# Refining a minibinder against an archaeal acetyltransferase

The starting design is a helical minibinder of 81 residues, modelled against an archaeal acetyltransferase. All structures and effects on binding described here come from computer prediction, not from experiment.

Target sequence: MPIFEFEGRVPKLSESCYIFENATIIGRVTIGENVWVGPGAVIRGDYGEIIIGNGTAVEDNCVIHARPGERTIIGENVTLGHSCVIHTAQISDYAVIGMKSVVTDFTKVGKWAVVAEGSVVKKGQTVNEDTIVGGVPAKEITRVNDDFKSQWTDYKKNYQSFCVRYKNNLKEKK

Starting design: GSRRLTPEEAAIALRFAVSMFGDHAPEGLSEEERKQKLRRFIRSMFPDFKNVELFDELFDNAWSDGNFDVELFAEQFAAAQ

Structure prediction before any mutation:
């Protein structure tokens, strides 16, 4: 598992998280309980700090970094979709970041906000809670209701269950 | 307040819904179960569209042989707002 200290900065990983063997974790990174980190993800806290809350899914090939002296703060039960890029951003609990989206410097993504696939949340942008934004640059399209949240809570639990299921049931074929 | 969506804006949200549903929905669903779960999911993303019966008609019109036609639905939804 490629987990690296850099200049005295050591990742702090909860024992209940699952990190794929080809994911790369560097430096000042804190990962909470029940976080699933998929294949090829890169979480790099060399100059900045990365904080990932409990139950968050970091899907395949995500890239998470922060500017020097700054932080990327990802809340609890967030979905970071395949190949998204998160850079010096604050992402609140339950947000859903669509695949291949870019959430860049000094942005704030609200609770249960949704960034549609392929979108760019531009520098300094605030995405309001309970909204769906999309496009380049991302703009508000619609809002979500409690039924959406109920369905997505179940989907988030499925990824959280992978922490145990992958640990116990993944076998390399020689 | 809410505003009318263009077909393009609706399609962005709908493609997200189809992609995320395909990636995160339970395994082993029958075609009818998948259809009904996707319909519920998409409807939950447009809470300001109050005419549920019309929404369901538009959804059914866009559903064919296990496939959901995003462009057709987006055009009809935008027109019906």
């Amino acid at each position: 598992m490629p987990i690296f200290e850099f200049e005295g900065r050591v990742p702090k990983l909860s024992e209940s998280c699952y990190i794929f063997e080809n994911a790369t974790i560097i430096g000042r990174v804190t990962i909470g309980e029940n976080v699933w980190v998929g294949p090829g993800a890169v979480i790099r806290g060399d100059y900045g700090e990365i904080i990932i809350g409990n139950g968050t899914a970091v899907e395949d090939n995500c890239v998470i970094h922060a500017r020097p002296g700054e932080r990327t703060i990802i809340g609890e039960n967030v979905t970071l979709g395949h190949s998204c890029v998160i850079h010096t951003a604050q992402i609140s609990d339950y947000a859903v970041i669509g695949m291949k989206s870019v959430v860049t410097d000094f942005t704030k993504v609200g609770k249960w906000a949704v960034v549609a696939e392929g979108s760019v949340v531009k520098k300094g942008q605030t995405v309001n809670e309970d909204t769906i934004v999309g496009g380049v640059p991302a703009k508000e399209i619609t809002r979500v209701n409690d039924d959406f949240k109920s369905q997505w809570t179940d989907y988030k639990k499925n990824y959280q269950s992978f922490c145990v299921r992958y640990k116990n049931n993944l076998k390399e074929k020689k | 307040g809410s505003r009318r969506l263009t077909p393009e804006e609706a399609a962005i949200a709908l493609r997200f819904a189809v992609s995320m549903f395909g990636d995160h929905a339970p395994e082993g669903l029958s075609e009818e179960e998948r259809k009904q779960k996707l319909r519920r999911f998409i409807r939950s993303m447009f809470p300001d569209f109050k005419n549920v019966e019309l929404f369901d008609e538009l959804f059914d019109n866009a559903w064919s042989d296990g496939n959901f036609d995003v462009e057709l639905f987006a055009e009809q939804f935008a027109a019906a707002q």

The binder's first helix lies across the target's strands and loops. Binder Ile12 and Ala13 meet target Ile141, binder Phe16 rests on target Val96, Val114 and Ala116, and binder Asp23 and His24 hydrogen-bond to target His82 and Glu59, respectively. The second helix sets Arg40, Phe41, Ser44 and Met45 against a target helix bearing Asp147, Phe148, Gln151 and Trp152.

Each variant is made from, and compared with, the parent sequence, meaning the best design so far. Edited residues always belong to the binder.

## 1. Positions 15 and 47

This variant has glutamate in place of Arg15, which grazes target Glu117, and alanine in place of Pro47, a loop residue resting on target Arg143 and Asn145.

It comes out ahead in the prediction and becomes the parent sequence. The contacts do not explain why: Glu15 sits near the like charge of target Glu117, and Ala47 only brushes target Asn145.

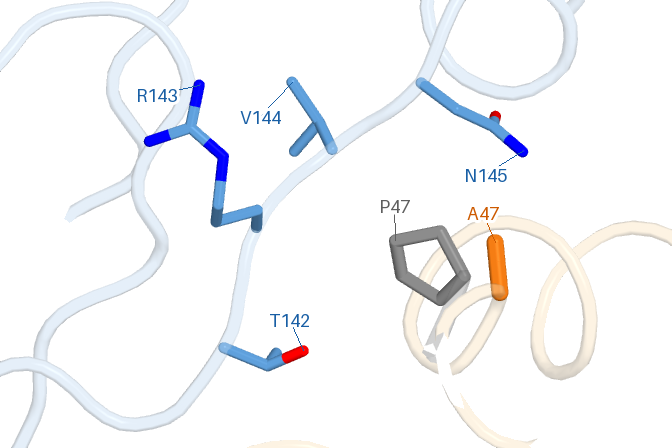
Alanine in place of Pro47 near target Arg143 and Asn145, with the old side chain gray, the new one orange and the target's residues blue. Throughout, dashed lines are the polar contacts of just the one model drawn; a bond that most other predictions lack is treated as absent in the text.

## 2. Positions 40 and 45

Helix 2 takes asparagine in place of Arg40, which forms a salt bridge with target Asp147, and tyrosine in place of Met45, which lies against target Ile132 and Phe148.

The pair is predicted to destabilize the complex greatly and is dropped. No reliable binding arrangement emerges. Asparagine cannot supply the positive charge, and a rigid ring may not fit where flexible methionine does.

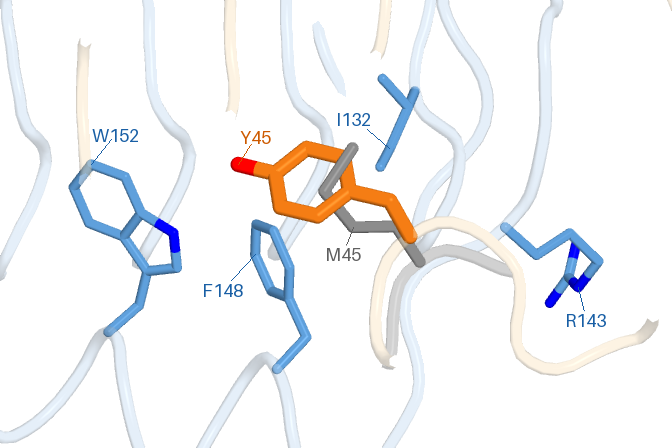
Tyrosine in place of Met45, with target Ile132, Phe148 and Trp152.

## 3. Positions 5 and 12

The edits are valine in place of Leu5 and phenylalanine in place of Ile12. Both original residues touch target Ile141.

Predicted affinity decreases, so the parent sequence stays. The shorter Val5 hardly reaches that isoleucine, and Phe12 lies on target Gly135 instead. Binder Ala13 gains contact with it, but apparently too little to compensate.

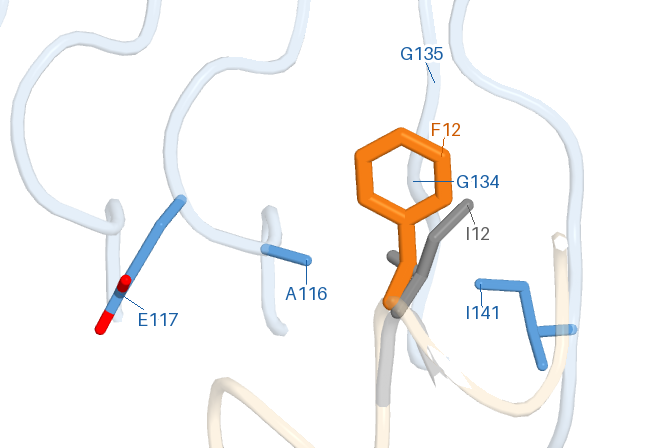
Phenylalanine in place of Ile12, with target Gly134, Gly135 and Ile141.

## 4. Positions 16, 24 and 44

Here tyrosine stands in place of Phe16, isoleucine in place of His24, and phenylalanine in place of Ser44. On the target, the first original residue covers Val96, Val114 and Ala116, the second Trp152, Tyr155 and Tyr159, and the third Asp147 and Phe148.

The variant is expected to be a much weaker binder and is discarded. The model cannot place it with confidence. A hydroxyl in a nonpolar patch, a lost ring at position 24 or crowding at position 44 could each contribute.

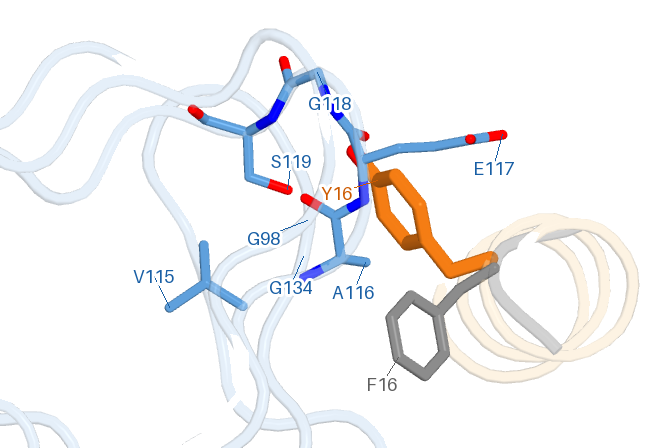
Tyrosine in place of Phe16, with the variant laid onto the parent's pose near target Val115, Ala116 and Glu117.

## 5. Positions 23 and 26

This variant carries glutamate in place of Asp23, which hydrogen-bonds to target His82 near target Glu59, and isoleucine in place of Pro26, a loop residue that skims target Tyr155.

It falls far behind in the prediction and is set aside. Glu23 keeps the histidine bond, but Ile26 has no lasting partner. Binder His24 leaves target Trp152 and binder Arg40 loses its salt bridge, although binder Glu9 gains one with target Lys139. These scattered changes suggest that the binder has shifted.

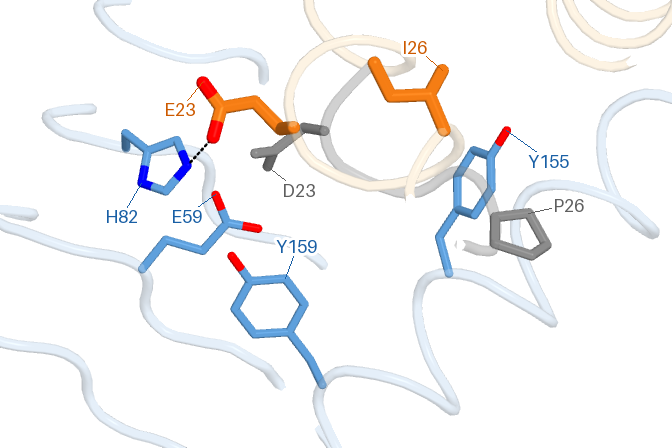
Glutamate in place of Asp23 and isoleucine in place of Pro26, with target Glu59, His82, Tyr155 and Tyr159.

## 6. Positions 5 and 37

Tyrosine goes in place of both Leu5, which touches target Ile141, and Lys37, which just reaches target Gln151.

Predicted affinity decreases sharply, and neither edit is kept. Yet Tyr5 hydrogen-bonds to target Thr142 and Tyr37 to target Tyr155, while binder Arg3 loses a bond to the backbone of target Glu140. The contacts hardly account for so large a drop, a reminder that added hydrogen bonds need not help.

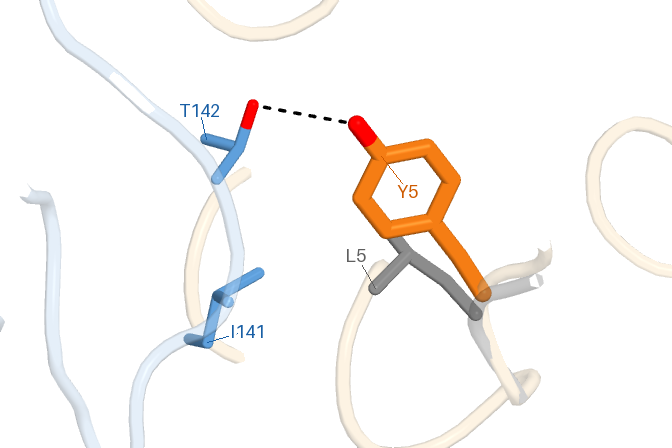
Tyrosine in place of Leu5, with target Ile141 and Thr142.

## 7. Positions 13, 47 and 75

The edits are leucine in place of Ala13, which lightly touches target Ile141, proline in place of Ala47, which brushes target Asn145, and arginine in place of Glu75, which has no regular target partner.

Together they are predicted to stabilize the complex, and all three enter the parent sequence. Leu13 reaches target Ile132, Ile141 and Thr142, the restored Pro47 again rests on target Arg143 and Asn145, and Arg75 stays off the interface. Fuller hydrophobic packing plausibly outweighs binder Met45's lost backbone bond to target Thr142, though no edit is tested alone.

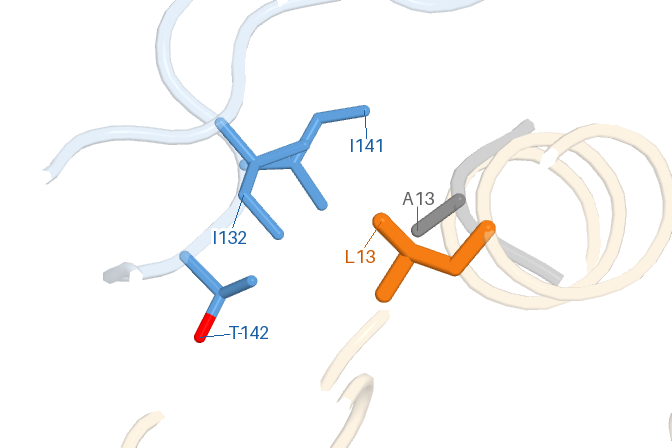
Leucine in place of Ala13, with target Ile132, Ile141 and Thr142.

## 8. Positions 14 and 15

Helix 1 takes alanine in place of Leu14, which makes no consistent target contact, and arginine in place of Glu15, which sits near target Glu117.

This variant is predicted to bind more tightly and becomes the parent sequence. Ala14 remains out of contact, while Arg15 lies against the target's glutamate. Relief of charge repulsion is a reasonable guess, but variant 1 advanced with the opposite swap, so the accompanying edits may matter as much.

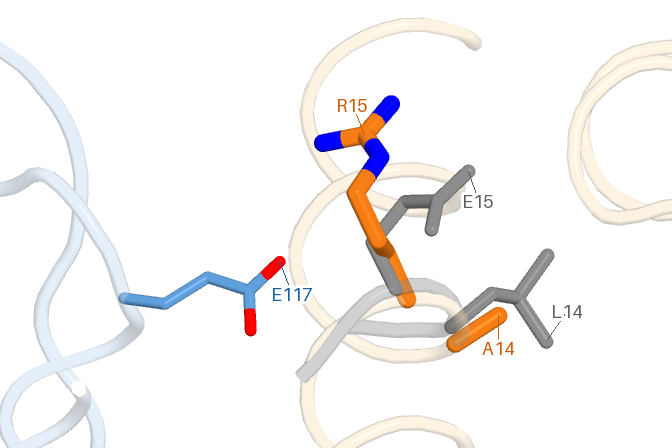
Arginine in place of Glu15 and alanine in place of Leu14, with target Glu117.

## 9. Positions 24 and 40

This variant has tyrosine in place of His24 and lysine in place of Arg40. The histidine bonds to target Glu59 amid target Trp152, Tyr155 and Tyr159, while the arginine engages target Asp147 and Gln151.

Predicted affinity is essentially unchanged, and the parent sequence stays. Tyr24, also a hydrogen-bonding ring, keeps the histidine's partners and adds target Lys156. Lys40 holds target Gln151 but lacks the salt bridge, and binder Asp23 loses some contacts. Gains and losses may cancel.

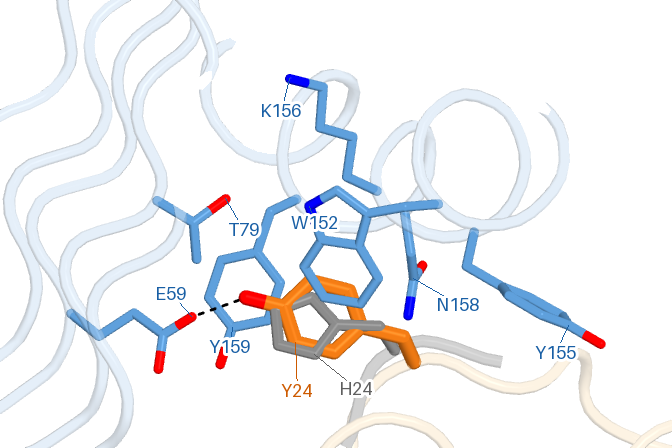
Tyrosine in place of His24, with target Glu59, Trp152, Tyr155, Lys156 and Tyr159.

## 10. Positions 23 and 44

Valine goes in place of Asp23, now hydrogen-bonded to target His82 and Tyr159, and methionine in place of Ser44, which sits against target Asp147 and Phe148.

The variant is predicted to bind far more weakly and is dropped. Val23 can form neither bond and only grazes target His82 and Met99. Met44 trades target Phe148 for Gln151, and binder His24 loses its bond to target Glu59. Both a broken polar network and extra bulk are plausible causes.

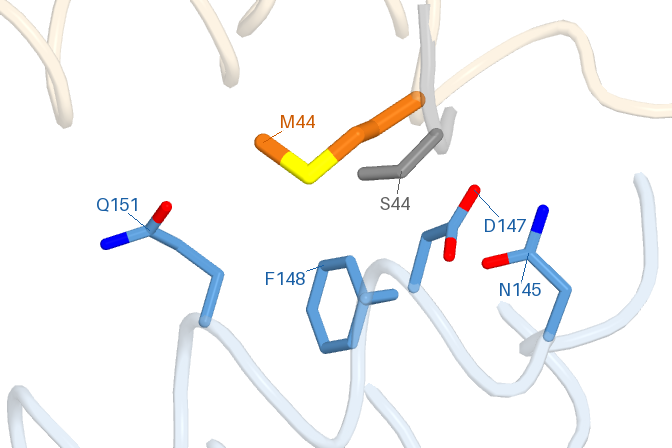
Methionine in place of Ser44, with target Asp147, Phe148 and Gln151.

## 11. Positions 24, 44 and 47

The edits are leucine in place of His24 and tyrosine in place of both Ser44 and Pro47. The originals touch, in turn, the target's aromatic cluster and Glu59, its Asp147 and Phe148, and its Arg143 and Asn145.

A large decrease in predicted affinity leaves the parent sequence unchanged. Leu24 retains only target Tyr155, and Tyr47 only target Asn145. Tyr44 extends to target Gln151, while binder Arg40 loses its salt bridge. Leucine probably serves poorly where a polar ring both packs and bonds.

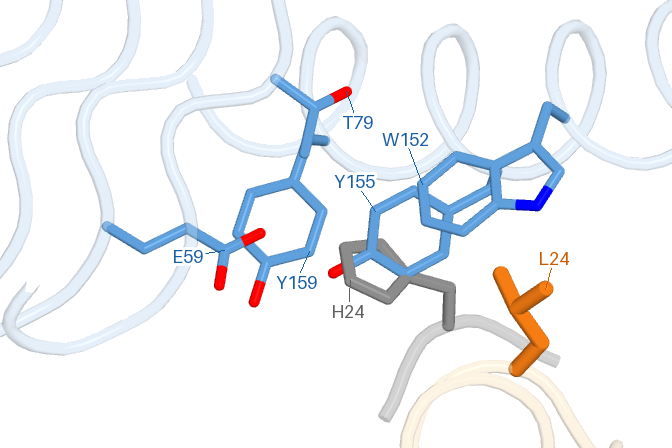
Leucine in place of His24, with target Glu59, Trp152, Tyr155 and Tyr159.

## 12. Positions 23 and 44

Here methionine stands in place of Asp23, the partner of target His82 and Tyr159, and histidine in place of Ser44, beside target Asp147 and Phe148.

The variant comes out behind in the prediction and is not kept. Met23 touches target His82 and Met99 without hydrogen bonds. His44 bonds to target Gln151, but binder Arg40 loses both that residue and its salt bridge, suggesting that a larger neighbor displaces it.

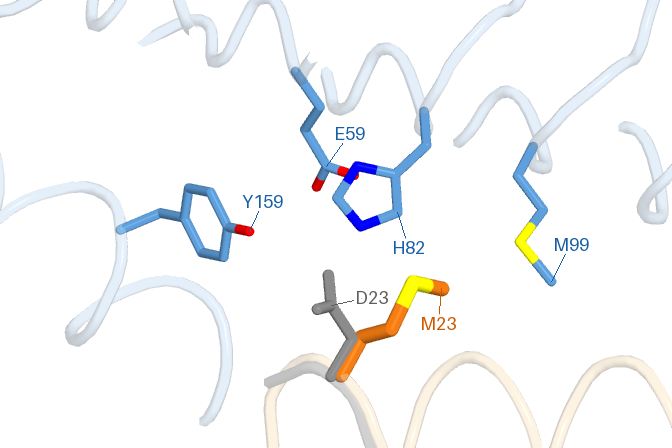
Methionine in place of Asp23, with target Glu59, His82, Met99 and Tyr159.

## 13. Positions 9 and 45

This variant carries leucine in place of Glu9, which leans on target Ile141, and tyrosine in place of Met45, nestled against target Ile132 and Phe148.

It is expected to be a far weaker binder and is discarded. As in variant 2, no dependable model of the complex emerges. The shared Tyr45 is the natural suspect, perhaps too bulky for this site, although it never appears alone.

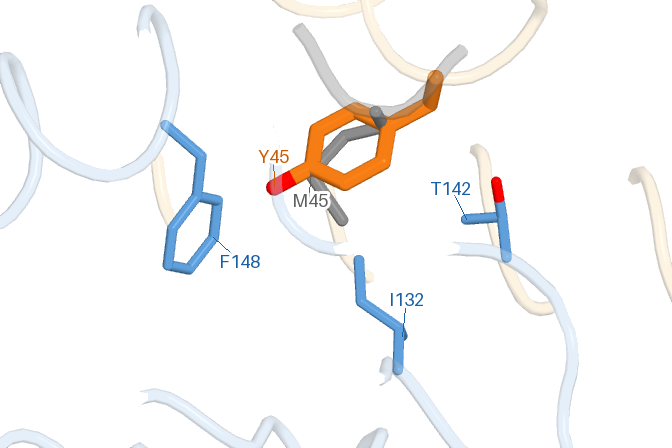
Tyrosine in place of Met45, with target Ile132, Thr142 and Phe148.

## 14. Positions 41 and 48

Methionine goes in place of Phe41, which contacts target Phe148, Gln151, Trp152 and Tyr155, and glutamate in place of Asp48, which forms a salt bridge with target Arg143.

These edits are predicted to destabilize the complex and are dropped. Met41 touches only target Gln151, and Glu48 loses the bridge despite keeping its charge. Lost aromatic packing and altered reach probably both count.

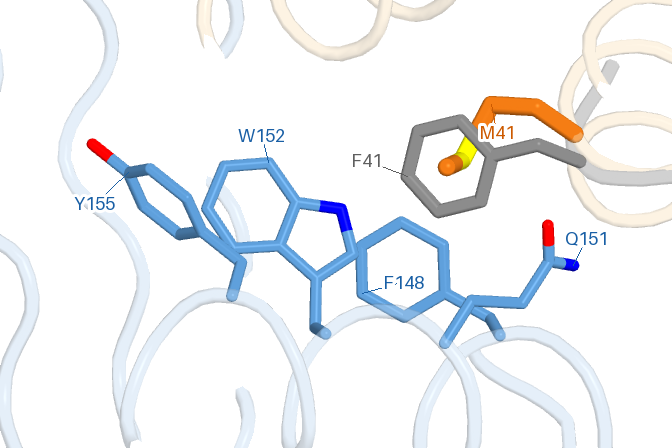
Methionine in place of Phe41, with target Phe148, Gln151, Trp152 and Tyr155.

## 15. Positions 27 and 41

The edits are tyrosine in place of Glu27, a loop residue just within reach of target Arg165, and histidine in place of Phe41, amid the target's aromatic side chains.

Predicted affinity decreases, so the parent sequence stays. Tyr27 finds no stable partner. His41 hydrogen-bonds to target Gln151 and Tyr155 but leaves target Phe148 and Trp152. A smaller, polar ring seems a poor substitute on this hydrophobic surface.

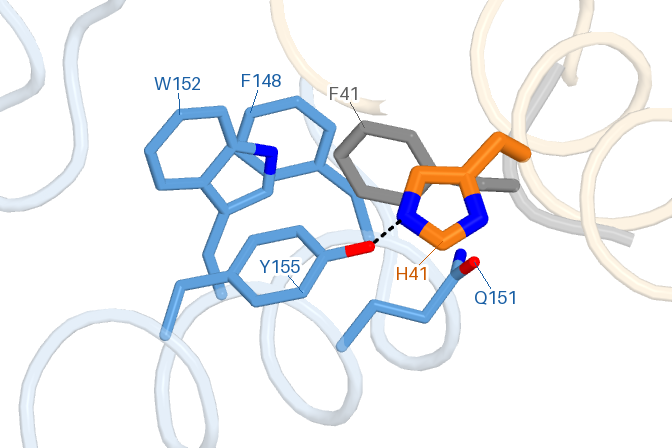
Histidine in place of Phe41, with target Phe148, Gln151, Trp152 and Tyr155.

## 16. Positions 26 and 41

This variant has glutamate in place of Pro26, which now rests on target Tyr155, and methionine in place of Phe41, the residue spanning target Phe148 to Tyr155.

It is predicted to bind more weakly and is set aside. Glu26 drifts out of contact, and Met41 again holds only target Gln151. Binder Phe16 picks up target Phe148 and Trp152, apparently without making up for the missing ring.

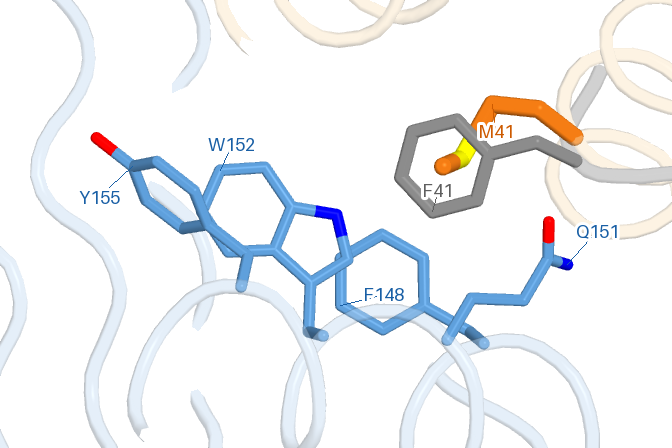
Methionine in place of Phe41, near target Phe148, Gln151, Trp152 and Tyr155.

## 17. Positions 15 and 23

Histidine goes in place of Arg15, which lies against target Glu117, and tyrosine in place of Asp23, which bonds to target His82 and Tyr159.

The variant comes out behind in the prediction and is dropped. His15 scarcely reaches the glutamate, and Tyr23 lies on target His82 and Met99 with neither hydrogen bond. Packing alone seems not to replace the aspartate's polar contacts.

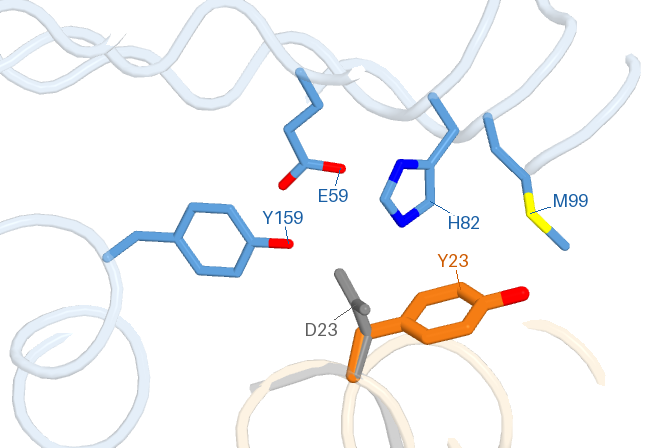
Tyrosine in place of Asp23, with target Glu59, His82, Met99 and Tyr159.

## 18. Positions 25 and 53

The edits are glycine in place of Ala25, a loop residue brushing target Tyr155 and Asn158, and alanine in place of Glu53, which lies off the interface in helix 3.

The variant is about level with the parent sequence in the prediction and is not adopted. Gly25 gains a backbone hydrogen bond with target Asn158, perhaps offset by a more flexible loop, and Ala53 remains out of contact.

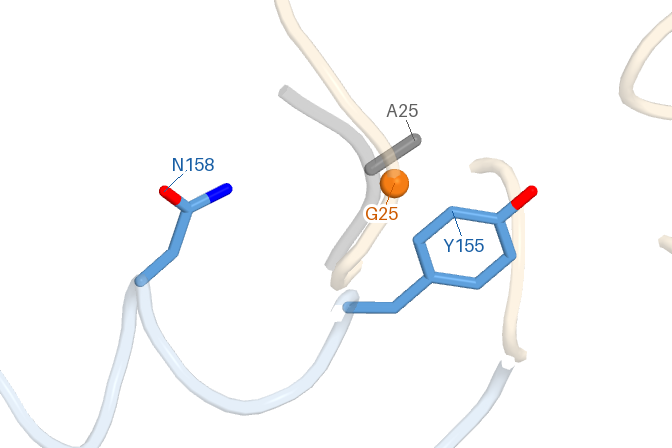
Glycine in place of Ala25, with target Tyr155 and Asn158.

## The resulting design

Variant 8 is the best overall. It has a confidently modelled interface and is expected to be a much stronger binder than the starting design.

Final sequence: GSRRLTPEEAAILARFAVSMFGDHAPEGLSEEERKQKLRRFIRSMFPDFKNVELFDELFDNAWSDGNFDVELFARQFAAAQ

With positions 15 and 47 back to their original residues, it differs from the start only by leucine in place of Ala13, alanine in place of Leu14, and arginine in place of Glu75. Of these, only Leu13 touches the target.

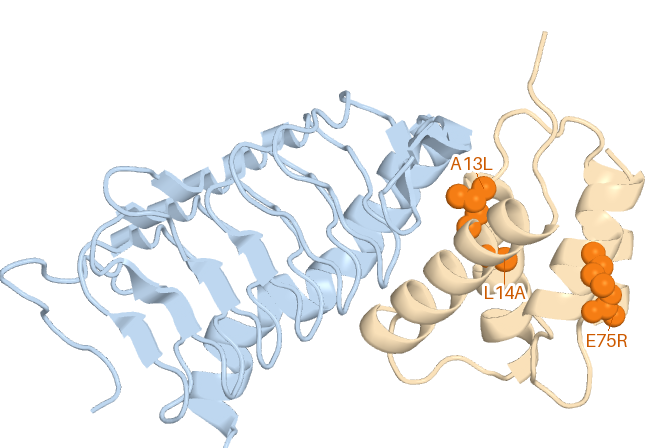
The final complex, with the target pale blue, the binder pale orange and the side chains that differ from the start as orange spheres.

## What the predictions favor against this target

Because edits came in groups, each preference is an inference. On the target's strands, the predictions favor aliphatic residues at binder positions 12 and 13, covering target Ile141 and Ile132, with Phe16 on the neighboring valine and alanine patch. Along the target's helix, they favor a nonpolar aromatic ring at binder position 41, flexible methionine at 45 and a small residue at 44, which leaves binder Arg40 room to reach target Asp147.

The polar sites appear sensitive to shape. The predictions favor aspartate at binder position 23 for target His82 and Tyr159, despite the nearby like charge of target Glu59, and a hydrogen-bonding ring, histidine or tyrosine, at 24. Binder Pro26 on target Tyr155 and binder Asp48 opposite target Arg143 also seem worth keeping.

The predictions argue against tyrosine at binder position 45, bulk at 44, aliphatic residues at 23 or 24, and trading the packing of Phe41 for hydrogen bonds.